The target was the biotin carboxyl carrier protein subunit of a bacterial acetyl-CoA carboxylase. The binding site covered several of its strands and their neighboring loops, mixing nonpolar and charged side chains.

Target sequence: MAGPLVARFNADIPARVWKLAVSDGAVVAAGDEVAILESMKMEIPVESPQPGVIRWLIAEGDIVHPGTALYDLE

The starting design was a 91-residue minibinder: ELYSFEDVLEALKEEGLKYEIEEDDDYRFIRVELEDEEELEKFISWFPGPKRIVRYRNNYYKIPISDDLKIYVRKRSPDDDRWTALAIFKR

Computed backbone of the complex, before any changes:
């Protein structure tokens, strides 16, 4: 494997970004809750599927759709 | 077993479950209020395949049906035995 890999994680539902639970640049582990989305008044947690350093591509209050890039993990 | 917005809506009406609908150009949403575990189990039984429930904070479940239908279920609060389900259908 050559050099660091960056993985991008996208929304899979239409939602509003309710809360970013970790700061940009935070070190996260697999299973960590990194954000909460809201759809039709229901809170939907976003978990990181793997460890890494998170780089946010969204902000609280943003509207997202399937395919919207949420964050990168470095 | 149910896959479409129309079939789910018909089943909700037939069973007398409380629901709300929202729609936009790309999606249709049904939010269902489930009064106890019995209603929850009835609702989830309508859907095909393994009911893989991803527990998060002990009060949240995700049921991965397909790319075109996502279902989320959670308790209204940790001490509440009522549940809310959200079904999201791609148009």
């Amino acid at each position: 494997m050559a050099g660091p890999l960056v993985a991008r994680f996208n929304a899979d539902i239409p939602a509003r970004v309710w809360k970013l639970a970790v700061s940009d640049g935070a070190v996260v582990a697999a299973g960590d809750e990194v954000a909460i989305l809201e759809s039709m008044k229901m809170e939907i947690p976003v978990e990181s599927p793997q460890p890494g350093v998170i780089r946010w591509l969204i902000a609280e209050g943003d509207i997202v759709h399937p395919g919207t890039a949420l964050y990168d993990l470095e | 077993e149910l896959y479409s917005f129309e079939d789910v809506l018909e089943a909700l009406k037939e069973e007398g479950l409380k629901y709300e609908i929202e729609e936009d150009d790309d999606y249709r949403f049904i939010r269902v209020e489930l009064e106890d575990e019995e209603e929850l189990e009835k609702f989830i039984s309508w859907f095909p395949g393994p009911k893989r429930i991803v527990r998060y904070r002990n009060n949240y479940y995700k049921i991965p049906i397909s790319d075109d239908l996502k279902i989320y279920v959670r308790k209204r609060s940790p001490d509440d035995d009522r549940w809310t389900a959200l079904a999201i259908f791609k148009r």

All structures were computer models, and every effect on binding was predicted by scoring the modelled interface rather than measured.

The binder presented its strands to a nonpolar patch formed by target Ile13, Pro14, Met40, Met42, Ile44 and Pro45, bordered by the acidic Asp12, Glu33, Glu43 and Glu47.

The first candidate was I21R/K62P. Binder Ile21 grazed target Met40, and Lys62 formed a salt bridge with target Asp12. Predicted binding was essentially unchanged, and the starting design was kept. Arg21 remained marginal, Pro62 made no steady contact, and binder Arg74 left target Met42. The Asp12 bridge therefore seemed dispensable.

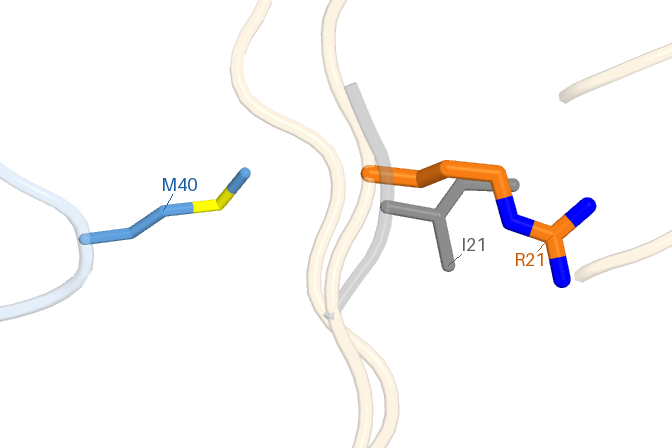
I21R near target Met40, with the old side chain gray, the new one orange and target residues blue, as in all close-ups. Each close-up shows one of several predicted models, with close polar atoms joined by dashes; the discussion ignores those that don't recur across predictions.

Y56M/V73E/R74Q/L86M came next. Binder Tyr56 hydrogen-bonded to the target's Glu33 backbone and packed against Glu33 and Glu47. Val73 brushed Met42, Arg74 lay against Met42 and paired with Glu43, and Leu86 rested on Ser39, Met40 and Met42. The modelled interface deteriorated. Met86 kept leucine's partners and Met56 lay against Pro45 and Glu47, but Gln74 barely reached the target. Glu73, still marginal, added negative charge near an acidic surface, which may have contributed.

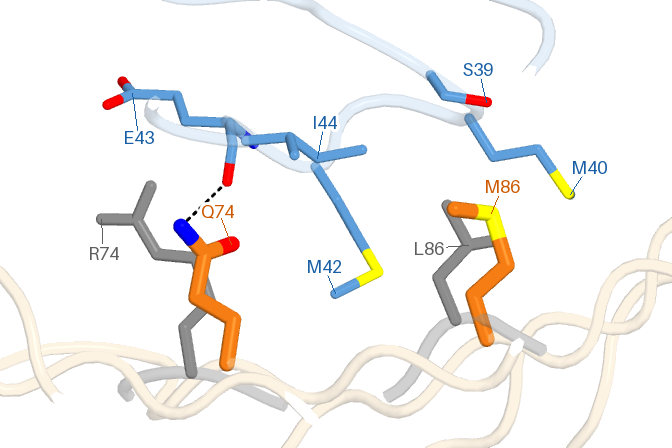
L86M and R74Q beside target Ser39, Met40 and Met42 to Ile44.

In R57Y/Y60I/R74L/I88V, the binder gave up Arg74, the Arg57 that paired with target Glu33, the Tyr60 covering Ile44 and Pro45, and the Ile88 against Ile13 and Pro14. The predicted loss was large, and no reliable binding arrangement emerged. Removing salt bridges while shrinking nonpolar side chains probably left too little to hold the partners together.

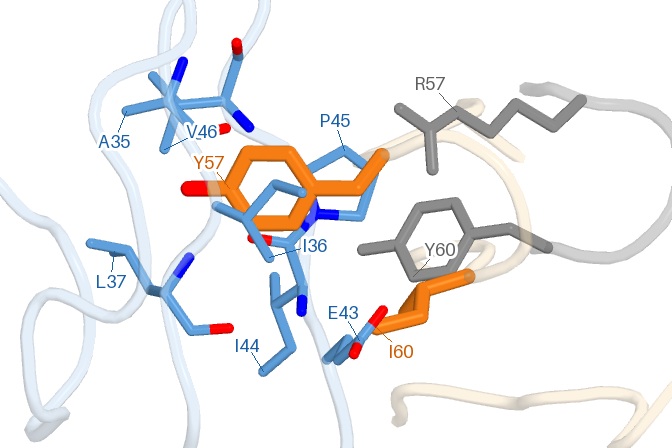
R57Y and Y60I, overlaid on the earlier pose, with target Ala35 to Leu37 and Glu43 to Val46.

R31I/R57V/Y72N/L86S also replaced Arg57, along with Leu86. Binder Arg31 lay along target Met40 and hydrogen-bonded to its backbone, while Tyr72 covered Ile13 and Ile44. This candidate was far inferior by the score and could not be placed with confidence. Small polar residues at 72 and 86 would be expected to cover the nonpolar patch poorly.

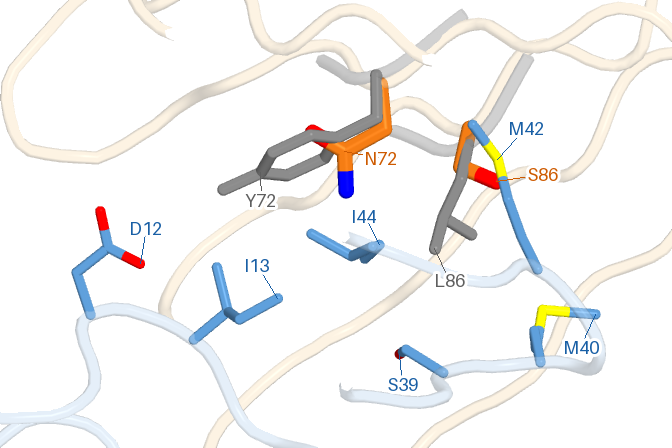
Y72N and L86S, overlaid on the earlier pose, with target Ile13, Met40, Met42 and Ile44.

F29D/R57H/K62N/L86F changed binder Phe29, which spanned target Pro14 and Met40, together with both the Arg57 and Lys62 salt bridges and the Leu86 contact. Predicted binding was much weaker, and the complex was uncertain. Aspartate is costly to bury against nonpolar groups, though any of the substitutions could have contributed.

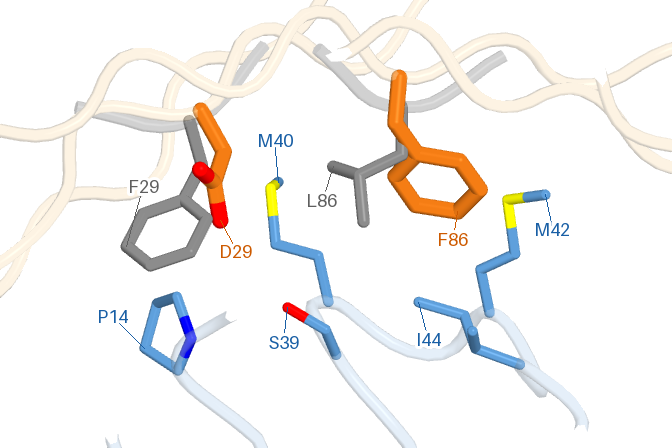
L86F and F29D, overlaid on the earlier pose, near target Pro14, Met40 and Met42.

V73M/L86R altered two binder residues beside target Met42, one barely in contact and one packed against it. The modelled interface deteriorated sharply, leaving no dependable pose. Since Val73 contributed little contact, the likelier cause was arginine's charge between the target methionines.

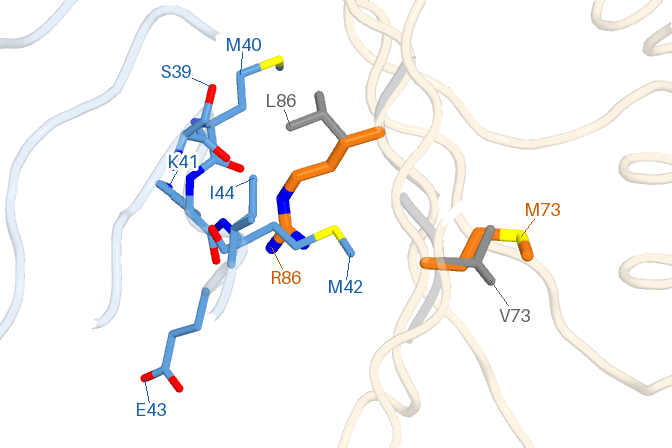
L86R and V73M, overlaid on the earlier pose, along target Ser39 to Ile44.

F29Y/Y60F/K62N/L86E added a hydroxyl to the binder ring over target Pro14, removed one from the ring over Pro45, and replaced the Asp12 partner and the leucine at Met42. A large predicted loss followed, with no trustworthy placement. The ring changes were conservative, so suspicion again fell on a charge at position 86.

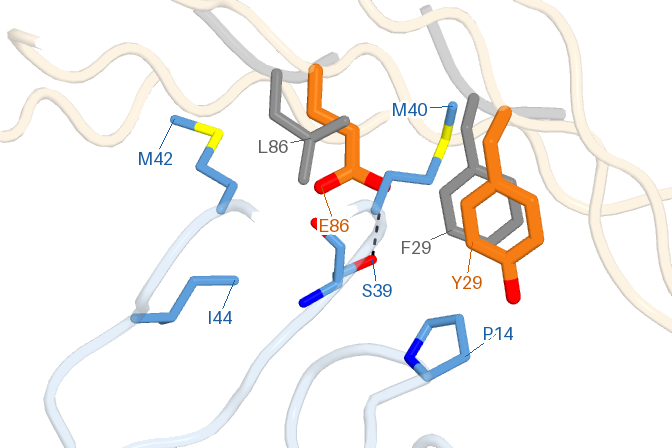
L86E and F29Y near target Pro14, Ser39, Met40 and Met42.

F29A/Y60E removed the binder's rings from target Pro14 and Met40 and from Ile44 and Pro45. It proved far inferior by the score, and its binding mode was unresolved. Alanine offers little surface and glutamate might be repelled by target Glu43, so at least one ring was probably important.

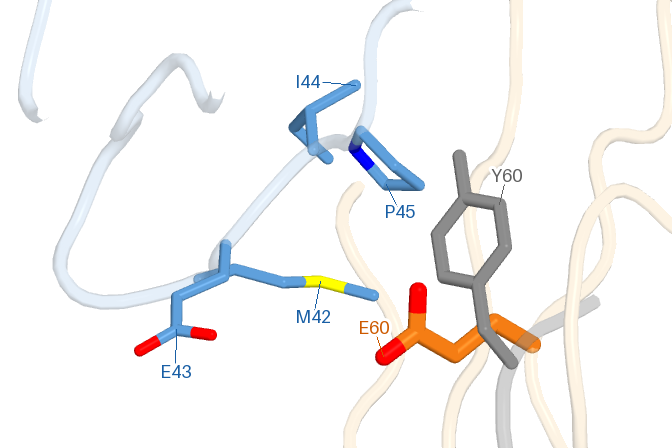
Y60E beside target Met42 to Pro45.

E22I/Y56M/A85K/L86F involved binder Glu22, which lay against target Met40, Tyr56 at Glu33, Ala85 at the fringe of Met42, and Leu86. Predicted binding was again much weaker, without a credible pose. Met56 had been compatible with a defined complex earlier, pointing toward the other substitutions, perhaps an oversized ring at 86.

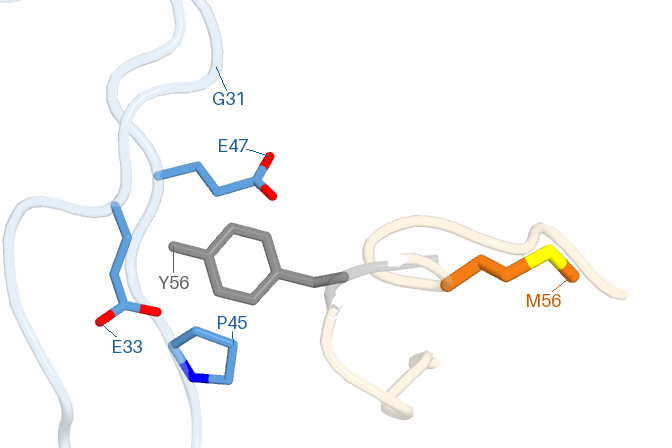
Y56M, overlaid on the earlier pose, with target Gly31, Glu33, Pro45 and Glu47.

Y56L/Y72F replaced the binder tyrosines lying against target Glu33 and Glu47 and against Ile13 and Ile44. The modelled interface improved greatly, making this the best design so far. Leu56 settled on Pro45, and Phe72 kept both isoleucines. Binder Arg57 now touched Pro45 and paired with Glu43, which Arg74 released, while Tyr60 hydrogen-bonded to the Glu43 backbone. Dropping a hydroxyl may have suited the isoleucines, and the smaller leucine may have let its neighbors fit better, but the two effects were not separated.

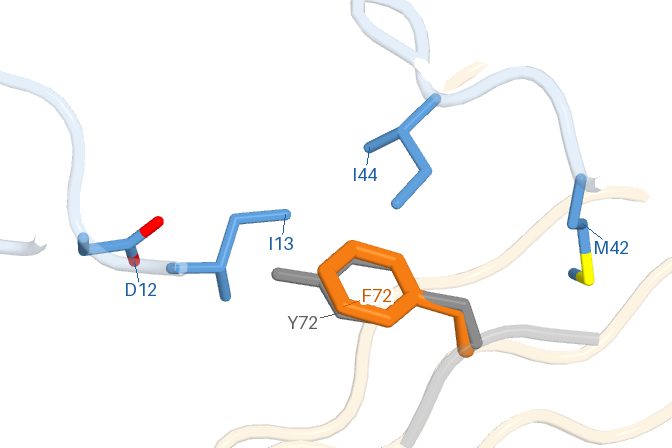
Y72F with target Asp12, Ile13, Met42 and Ile44.

Y27H/P64D/R74N/R76A was built on that design. Binder Tyr27 rested on target Pro14 and Pro66, Arg74 retained its Met42 contact, and neither Pro64 nor the loop residue Arg76 touched the target steadily. The result was a predicted gain, and these substitutions were also carried forward. His27 and Asn74 preserved their predecessors' packing, Ala76 stayed clear, and Phe72 extended to Met42. That added packing may have helped, but Asp64 sat unfavorably near target Asp12, and the contacts did not fully explain the gain.

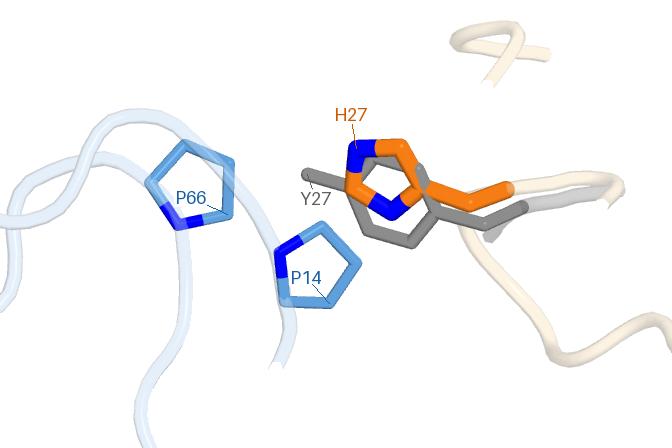
Y27H against target Pro14 and Pro66.

F29Q/R31N changed two binder residues on target Met40. Phe29 also covered Pro14, while Arg31 bonded to the Met40 backbone and lay near the like-charged Lys41. Predicted binding was weaker. Asn31 kept the hydrogen bond without the repulsion, and Gln29 gained a bond to Ser39 but left Pro14. Binder Lys70 also lost Ile13. The new polar contact apparently did not repay the lost packing.

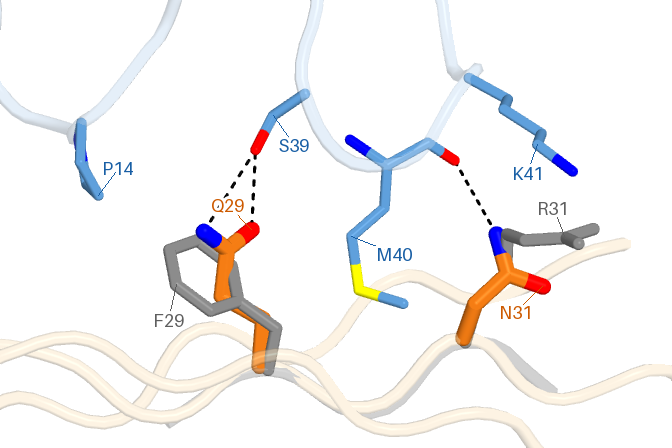
F29Q and R31N with target Pro14 and Ser39 to Lys41.

E20R/F29R/R31E/L56M revisited that pair, adding binder Glu20, which skimmed target Met40 and Lys41, and Leu56 on Pro45. The modelled interface deteriorated severely. Arg20 reached Met40, Arg29 kept phenylalanine's partners and bonded to Ser39, and Met56 stayed on Pro45. However, Glu31 lacked the backbone hydrogen bond, and although binder Thr84 reached Met42, Phe72 and Asn74 left it. These losses, with charge placed against Pro14, plausibly outweighed the additions.

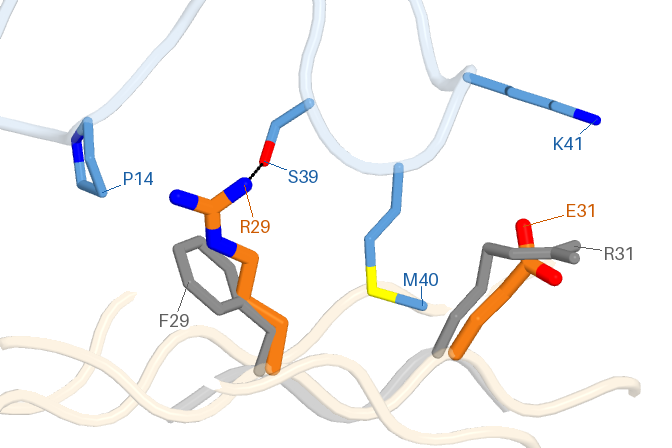
F29R and R31E with target Pro14 and Ser39 to Lys41.

I21G/K70S shortened binder Ile21, at the edge of target Met40, and Lys70, which lay on Ile13. The predicted loss was large. Neither new residue held a steady contact, and relieving the repulsion between binder Asp64 and target Asp12 did not compensate. Lysine's hydrocarbon stem may have been useful packing, and glycine may have destabilized its strand.

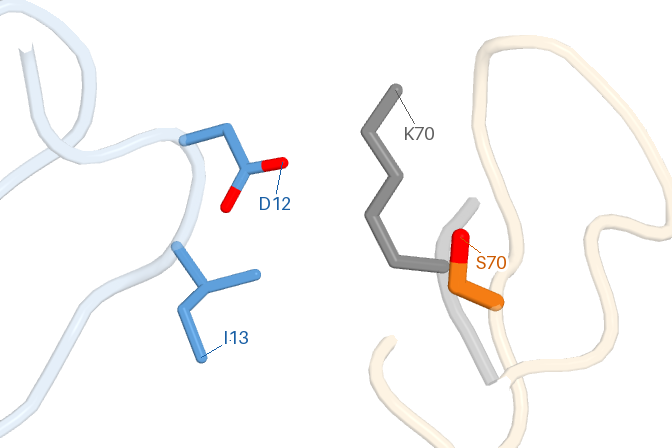
K70S near target Asp12 and Ile13.

F29V/R31Y/R57M/L86Q replaced three binder residues around target Met40, plus Arg57, which by then bridged Glu33 and Glu43. It was far inferior by the score and yielded no convincing complex. Methionine could not form those salt bridges, and valine and glutamine probably covered Met40 less well.

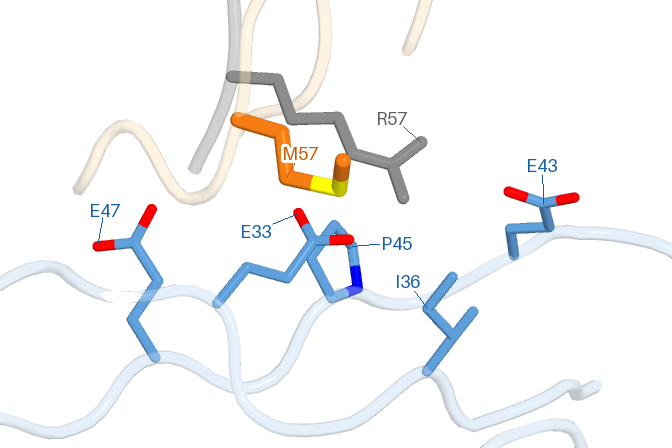
R57M, overlaid on the earlier pose, with target Glu33, Glu43, Pro45 and Glu47.

E22Q/L56R/R57H/I88L altered binder Glu22 on target Met40, Leu56 on Pro45, Arg57 between the glutamates, and Ile88 on Ile13 and Pro14. Predicted binding was much weaker. Gln22 and Leu88 kept the same partners, but Arg56 only grazed Glu47, and His57 hydrogen-bonded to Glu47 instead of bridging Glu33 and Glu43. Binder Asn74 took over the Glu43 backbone bond from Tyr60. Moving the arginine by one position seemingly failed to replace its salt bridges and sacrificed packing on Pro45.

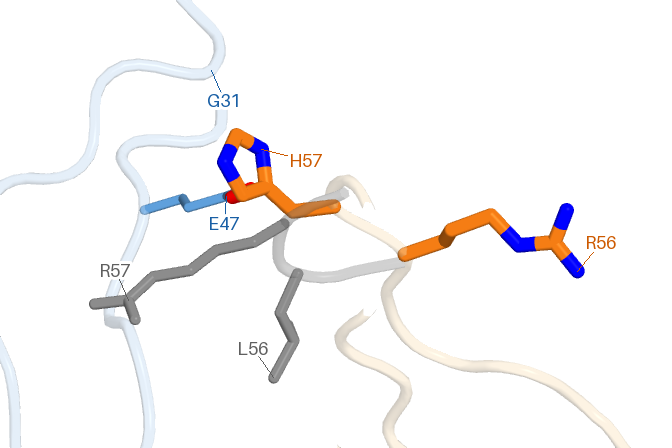
R57H and L56R with target Gly31 and Glu47, the old binder overlaid on the new pose.

The best design overall carried Y27H/Y56L/P64D/Y72F/R74N/R76A. Its interface was confidently modelled and far superior to the starting one by the score.

Final sequence: ELYSFEDVLEALKEEGLKYEIEEDDDHRFIRVELEDEEELEKFISWFPGPKRIVRLRNNYYKIDISDDLKIFVNKASPDDDRWTALAIFKR

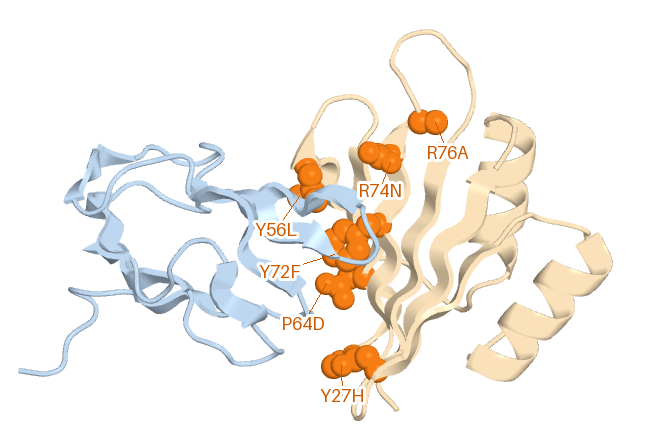
The final complex, with the target pale blue, the binder pale orange and the changed side chains as orange spheres.

The predictions favored close nonpolar coverage of this target, although grouped substitutions left individual contributions uncertain. The preferred binder had aromatic rings at 29 for target Pro14 and Met40, at 60 for Met42 and Pro45, and at 72 for Ile13, Met42 and Ile44. It had aliphatic side chains at 56 for Pro45, at 86 for the two methionines, and at 88 for Ile13 and Pro14, with a long side chain at 70 reaching Ile13. The favored polar anchors were Arg57 between target Glu33 and Glu43, and hydrogen bonds from positions 31 and 60 to the Met40 and Glu43 backbones. Positions 27, 62 and 74 appeared more tolerant. The predictions argued against charged or polar residues at 29 and 86, shrinking the central rings, glycine at 21 combined with serine at 70, and replacing Arg57.